# Minibinder design against beta-hydroxyacyl-ACP dehydratase

The target is a bacterial beta-hydroxyacyl-ACP dehydratase.

Target sequence: MKFNFLGRVISVEADGGGSIVTSQSFPQGEDYLESPFHPPSQVPATLILESMAASGGRLVRAVSGEKAFGLVVRVEEARFWSSVKAGEEVLVRSELLGIQDKSGESFGLARTRSQAFVGDEAVAEARIAFICVPVAGFGLKPA

Starting binder: SRKERRDKLEEDLEEYKKKNGDNQTIKMIYGSASVILSKKEGEELVRFLQKFQVERILDELDN

All structures and effects on binding described here are computed predictions, not measurements.

Variant 1. L9V+I29G+L49A+R56K alters binder residues that touch the target's F138 (from position 9), R79 and F80 (29), L49, E50 and V72 (49), and L6 and A54 (56). It is predicted to bind worse than the starting design, which remains the baseline. V9 keeps its contact and G29 bonds through its backbone, but A49 and K56 only graze the target. Lost side-chain packing is the likely cost.

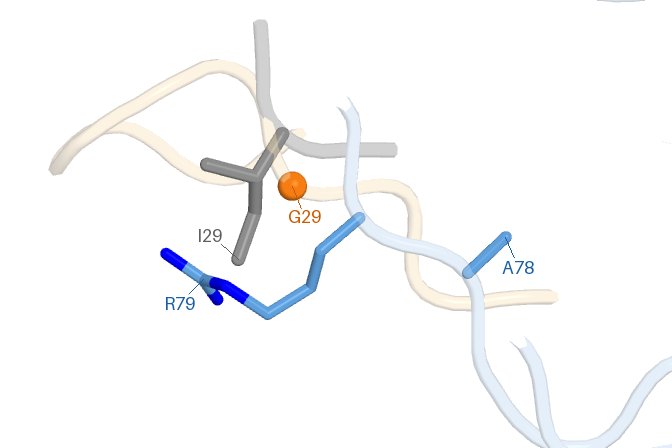
I29G beside target A78 and R79, with the old side chain gray, the new one orange and target residues blue. Only one of the repeated predictions is pictured each time, with dashes for its possible hydrogen bonds; some don't hold up in repeat predictions, and the text doesn't count them.

Variant 2. R5K+L9M+Y16H+Q50K changes two first-helix residues resting on target F138, a tyrosine against target V73 and I131, and a glutamine hydrogen-bonded to the target's V72 backbone. Predicted binding is far worse. K5 and M9 still reach F138, but K50 loses the hydrogen bond and H16 offers a smaller, more polar ring to a hydrophobic patch. Either could contribute.

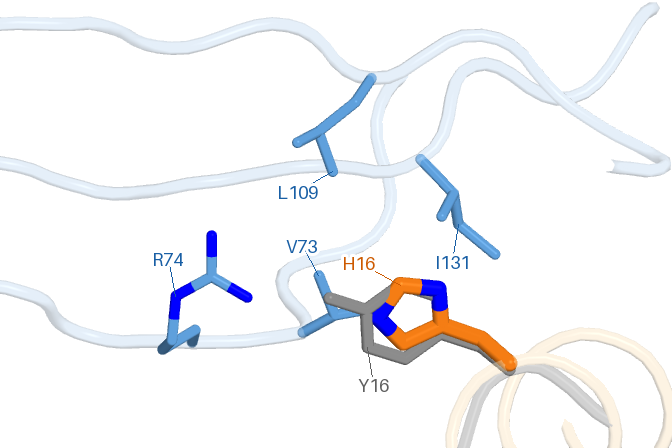
Y16H with target V73, R74, L109 and I131.

Variant 3. L9M+F52L replaces the leucine on target F138 and a second-helix phenylalanine touching target M1, F5 and E50. Predicted binding is essentially unchanged, and the baseline stays. M9 adds target L71, while L52 gives up M1. Both sites seem to accept another hydrophobic residue, so L9M alone probably does not explain variant 2.

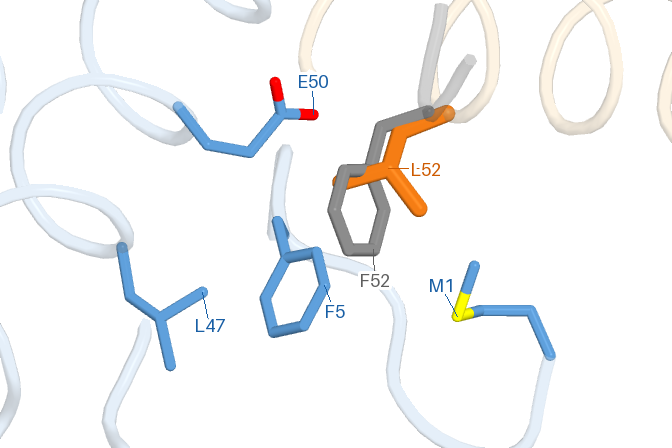
F52L with target M1, F5, L47 and E50.

Variant 4. V46S+D59N changes two second-helix residues: V46 lies against target V73 and R74, and D59 only brushes target M1. The pair is predicted to impair binding. Neither replacement holds a steady contact, and binder Q53 loses its hydrogen bonds to the target backbone. The valine had more packing to lose, making it the likelier cause.

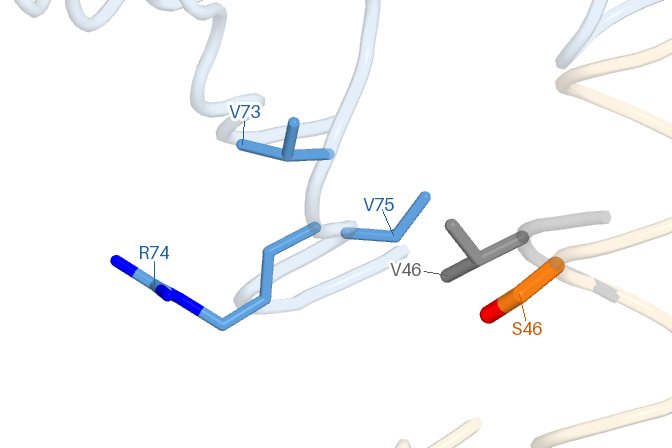
V46S with target V73, R74 and V75.

Variant 5. D12Y+I29T changes a first-helix aspartate touching target F107 and a strand isoleucine that lies on target R79 and pairs with the F80 backbone. It is predicted to stabilize the complex and becomes the baseline. Y12 spreads across target S106, F107, V133, P134 and F138, while T29 keeps the old contacts and adds backbone pairing with A78. An aromatic ring plausibly suits this largely nonpolar patch better than a carboxylate, though the threonine may also help.

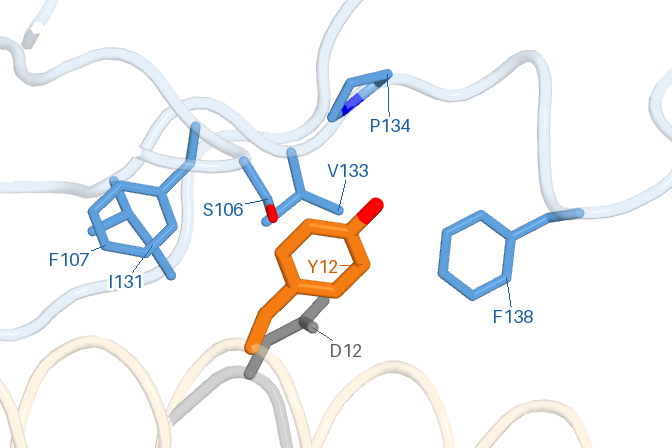
D12Y with target S106, F107, I131, V133, P134 and F138.

Variant 6. I26L+L49Q+F52I+I57V alters residues touching target V75 (from 26), L49, E50 and V72 (49), F5 and E50 (52), and F69 and L71 (57). This combination is predicted to bind worse. L26 adds target E77 and I52 keeps its partners, but V57 loses L71 and Q49 retains only E50. As in variant 1, giving up the binder's leucine at 49 may be costly.

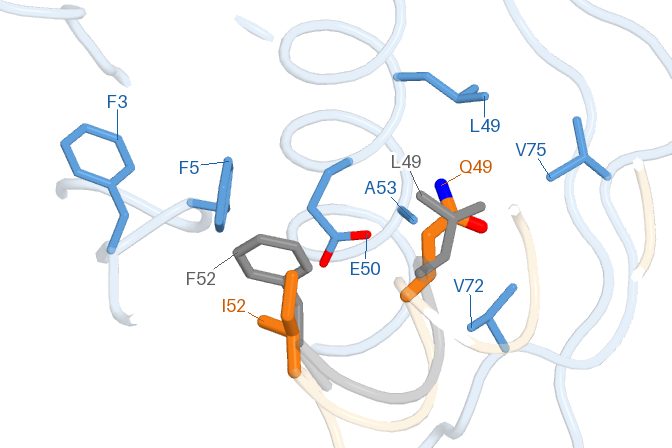
L49Q and F52I with target F3, F5, L49, E50, A53, V72 and V75.

Variant 7. L13E+L61E replaces one leucine in each helix, the first on target L71 and the second on target F69, F138 and L140. It is predicted to destabilize the complex severely. No reliable binding arrangement emerges, so new contacts cannot be described. Burying carboxylates against this hydrophobic surface is probably unfavorable, and the binder's own fold could suffer too.

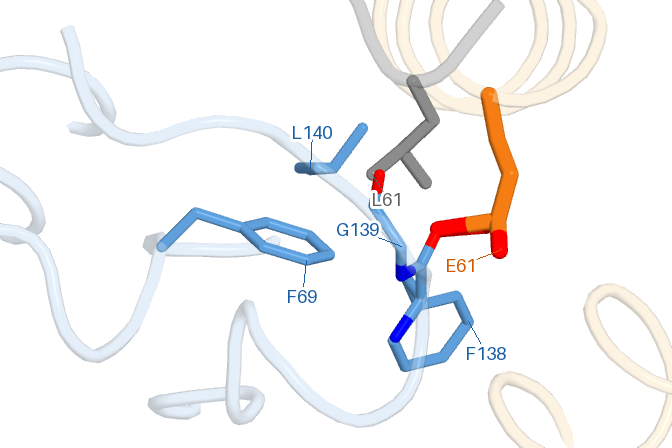
L61E with target F69, F138, G139 and L140.

Variant 8. Y30W+L45M+Q53N+R56K changes residues on target F80 and L49, a glutamine bonded to the target's A53 and V72 backbone, and an arginine that touches target L6 and A54 and forms a salt bridge with E50. Binding is predicted to be worse. W30 and M45 keep their partners, and N53 bonds to G70 and V72. K56 retains only L6, so the lost salt bridge is a plausible contributor.

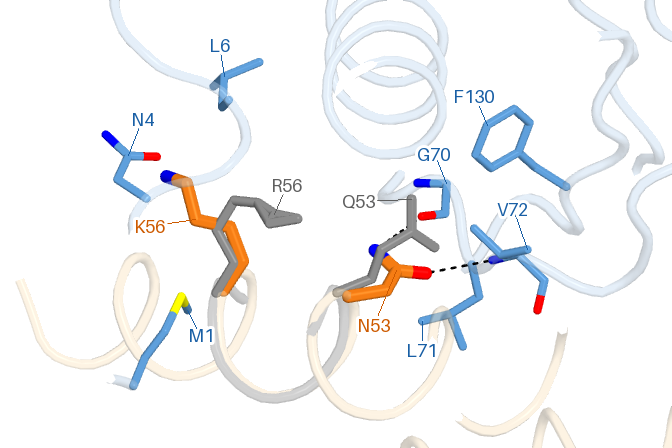
Q53N and R56K with target M1, N4, L6, G70, L71, V72 and F130.

Variant 9. K8R+V46G+F52E+D59L replaces residues contacting target G137 and F138 (from 8), V73 and R74 (46), F5 and E50 (52), and M1 (59). The changes are predicted to impair binding. R8 loses a hydrogen bond to G137, G46 and L59 have no lasting contacts, and E52 puts an acid beside target E50. Any could matter, and the emptied position 46 echoes variant 4.

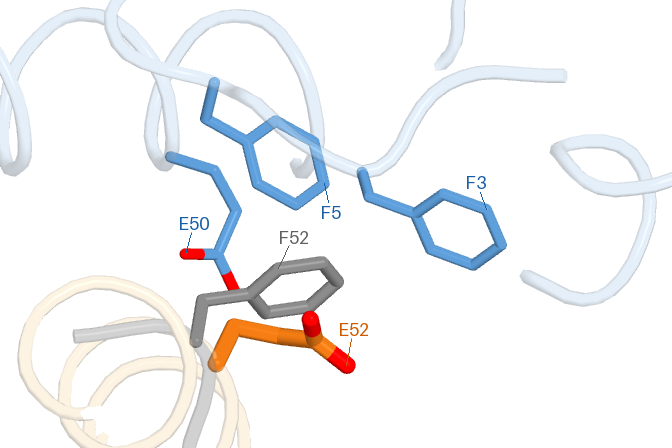
F52E with target F3, F5 and E50.

Variant 10. Y16F+K19S+G31S+E60R changes the tyrosine on target V73, F107, L109 and I131, a lysine against target E105, a loop glycine backbone-bonded to target F80, and a glutamate paired with target R61. It is predicted to destabilize the complex. F16 and S31 preserve their contacts, and S19 hydrogen-bonds to E105. R60 turns a salt bridge into a meeting of positive charges, the most apparent explanation.

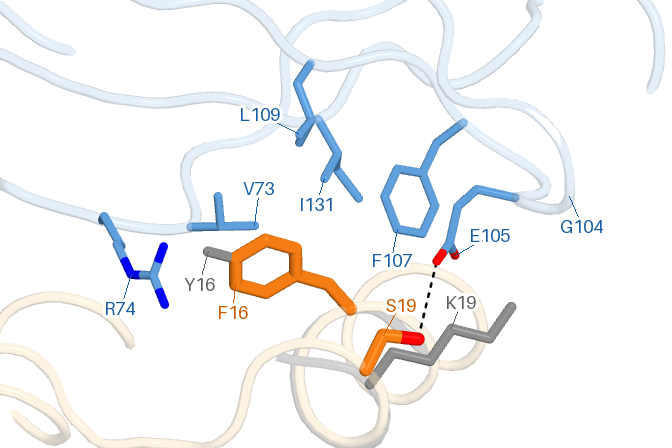
Y16F and K19S with target V73, R74, G104, E105, F107, L109 and I131.

Variant 11. N23D+K27P+K39S+Q53S changes two residues without steady target contacts (23 and 39), a strand lysine that touches target E77 and pairs with A78, and the glutamine contacting target A53, L71 and V72. It is predicted to bind better, and all four changes enter the baseline. P27 keeps the lysine's contacts, while S53 trades the glutamine's for a hydrogen bond to the target's G70 backbone. These contacts do not explain the gain or single out a change.

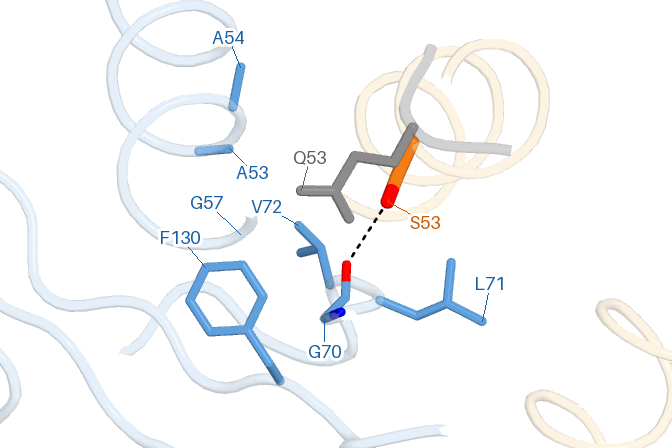
Q53S with target A53, A54, G57, G70, L71, V72 and F130.

Variant 12. L9H+L49V replaces the binder leucine on target L71 and F138 and the one on target L49, E50 and V72. A large loss of binding is predicted. H9 keeps the same neighbors, V49 no longer reaches E50, and binder Y12 loses target S106 and P134. Histidine may be too polar for its site, and valine too short to fill the leucine's place.

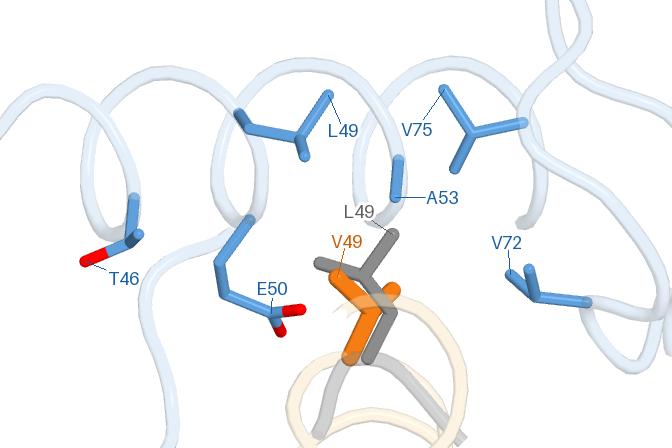
L49V with target T46, L49, E50, A53, V72 and V75.

Variant 13. R5H+P27K+Y30F+F52K alters an arginine that touches target F138 and bonds to its backbone, strand residues on target E77, A78 and F80, and the phenylalanine on target M1, F5 and E50. Predicted binding is about the same, so the baseline stands. H5 keeps the packing without the bond, K27 and F30 preserve their contacts, and K52 touches only E50. These positions appear tolerant, although opposing effects could cancel.

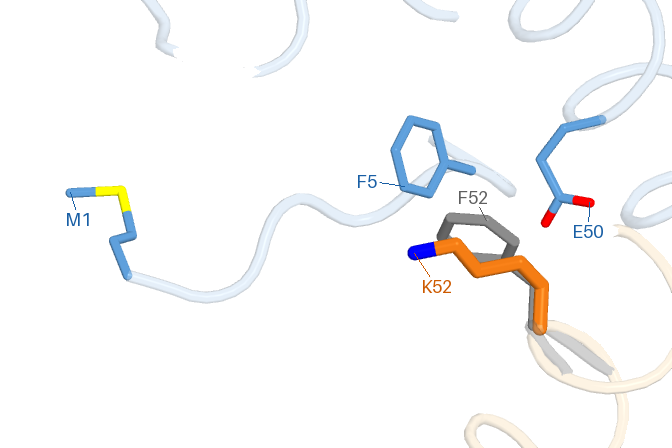
F52K with target M1, F5 and E50.

Variant 14. R5H+I57A changes the same arginine at target F138 and a second-helix isoleucine on target F69 and L71. It is predicted to improve binding and becomes the baseline. H5 still rests on F138 and A57 touches only F69, while binder L13 gains target I131 and binder K19 forms a salt bridge with target E105. Alanine may let the helices settle differently, but neither change is tested alone, and the smaller valine in variant 6 came with no such benefit.

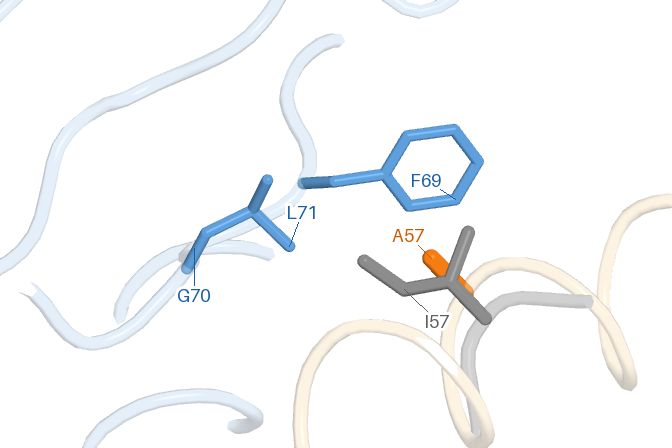
I57A with target F69, G70 and L71.

Variant 15. Q24L+A57Y replaces a loop glutamine hydrogen-bonded to the target's V73 backbone and the alanine on target F69. The variant is predicted to bind worse. L24 lies against target R74 without the bond. Y57 touches target F69, G70 and L71 and bonds to G70, but binder E60 loses F69. The lost loop bond or crowding by the ring may outweigh the added contacts.

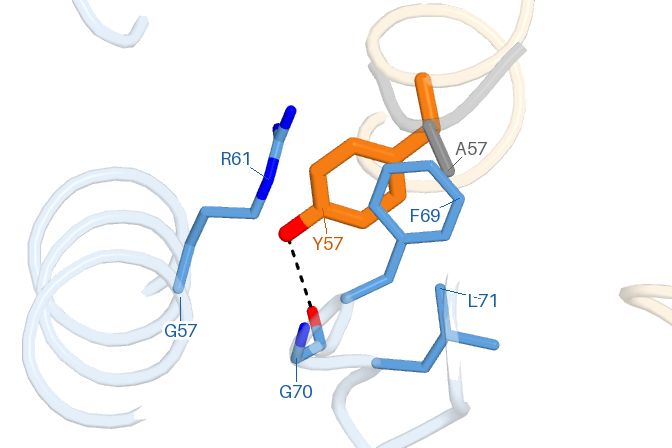
A57Y with target G57, R61, F69, G70 and L71.

Variant 16. V46D+E60I changes the valine on target V73 and R74 and the glutamate that pairs with target R61 and touches F69. It is predicted to impair binding greatly. The binder has no dependable placement on the target. Putting a charge in the valine's packing site and removing the salt bridge are both likely costs, consistent with variants 4, 9 and 10.

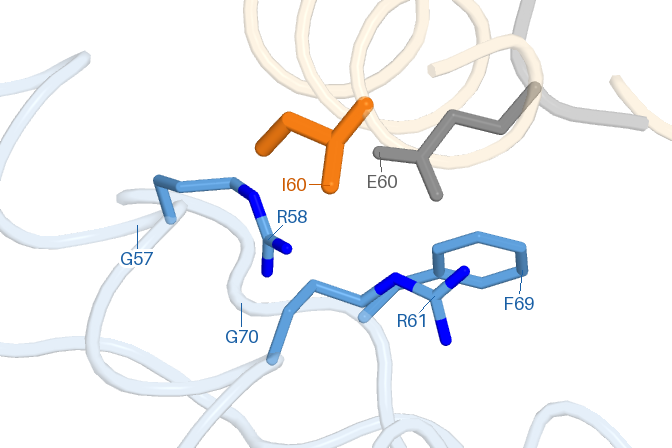
E60I, laid onto the baseline's pose, with target G57, R58, R61, F69 and G70.

Variant 17. K19E+Y30F changes the lysine paired with target E105 and the tyrosine on target F80. Predicted binding is largely unaffected, and the baseline is kept. F30 still lies on F80, while E19 sits near the like-charged E105. This suggests that both the salt bridge and the tyrosine hydroxyl are dispensable.

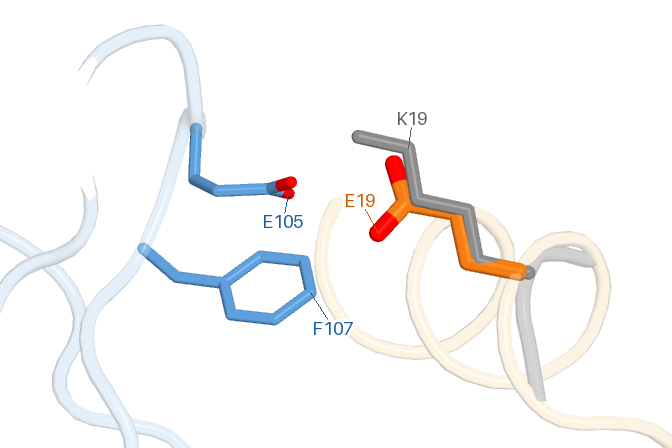
K19E with target E105 and F107.

The best design is variant 14, which carries R5H+D12Y+N23D+K27P+I29T+K39S+Q53S+I57A. It is predicted to bind far better than the starting design, with a confidently modelled interface.

Final binder: SRKEHRDKLEEYLEEYKKKNGDDQTIPMTYGSASVILSSKEGEELVRFLQKFSVERALDELDN

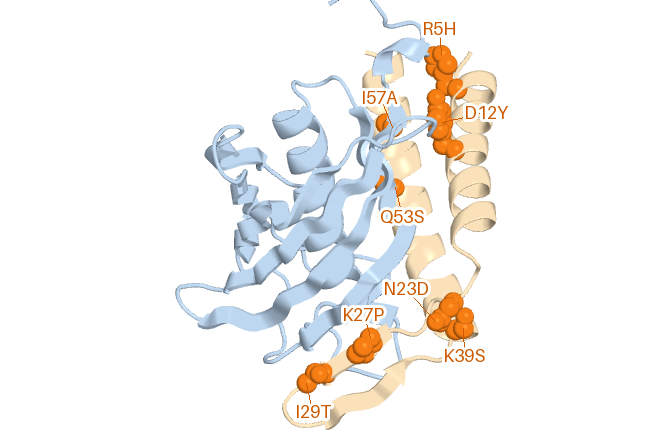
The final complex, with the target pale blue, the binder pale orange and side chains that differ from the start as orange spheres.

The predictions favor a binder that covers the target's hydrophobic surface with two helices and pairs a strand with the backbone of target A78 and F80. Because the changes came in groups, individual preferences are inferences.

In the binder's first helix, they favor leucine or methionine at 9 and leucine at 13, against target L71, F138 and I131. Tyrosine suits 12, over target F107, V133, P134 and F138, and 16, over target V73, L109 and I131.

In the second helix, they favor valine at 46 on target V73 and R74, leucine at 49 on target L49, E50 and V72, and leucine at 61 on target F69 and F138. Glutamine at 50 and serine at 53 bond to the target backbone, and alanine suits 57. The charge pairs worth keeping are binder R56 with target E50 and binder E60 with target R61. Binder positions 5, 19, 27 and 52 allow some variety, and 30 accepts tyrosine or phenylalanine.

The predictions disfavor polar or charged residues at binder positions 9, 13, 46 and 61, smaller side chains at 46 and 49, a bulky ring at 57, and loss of the acid at 60.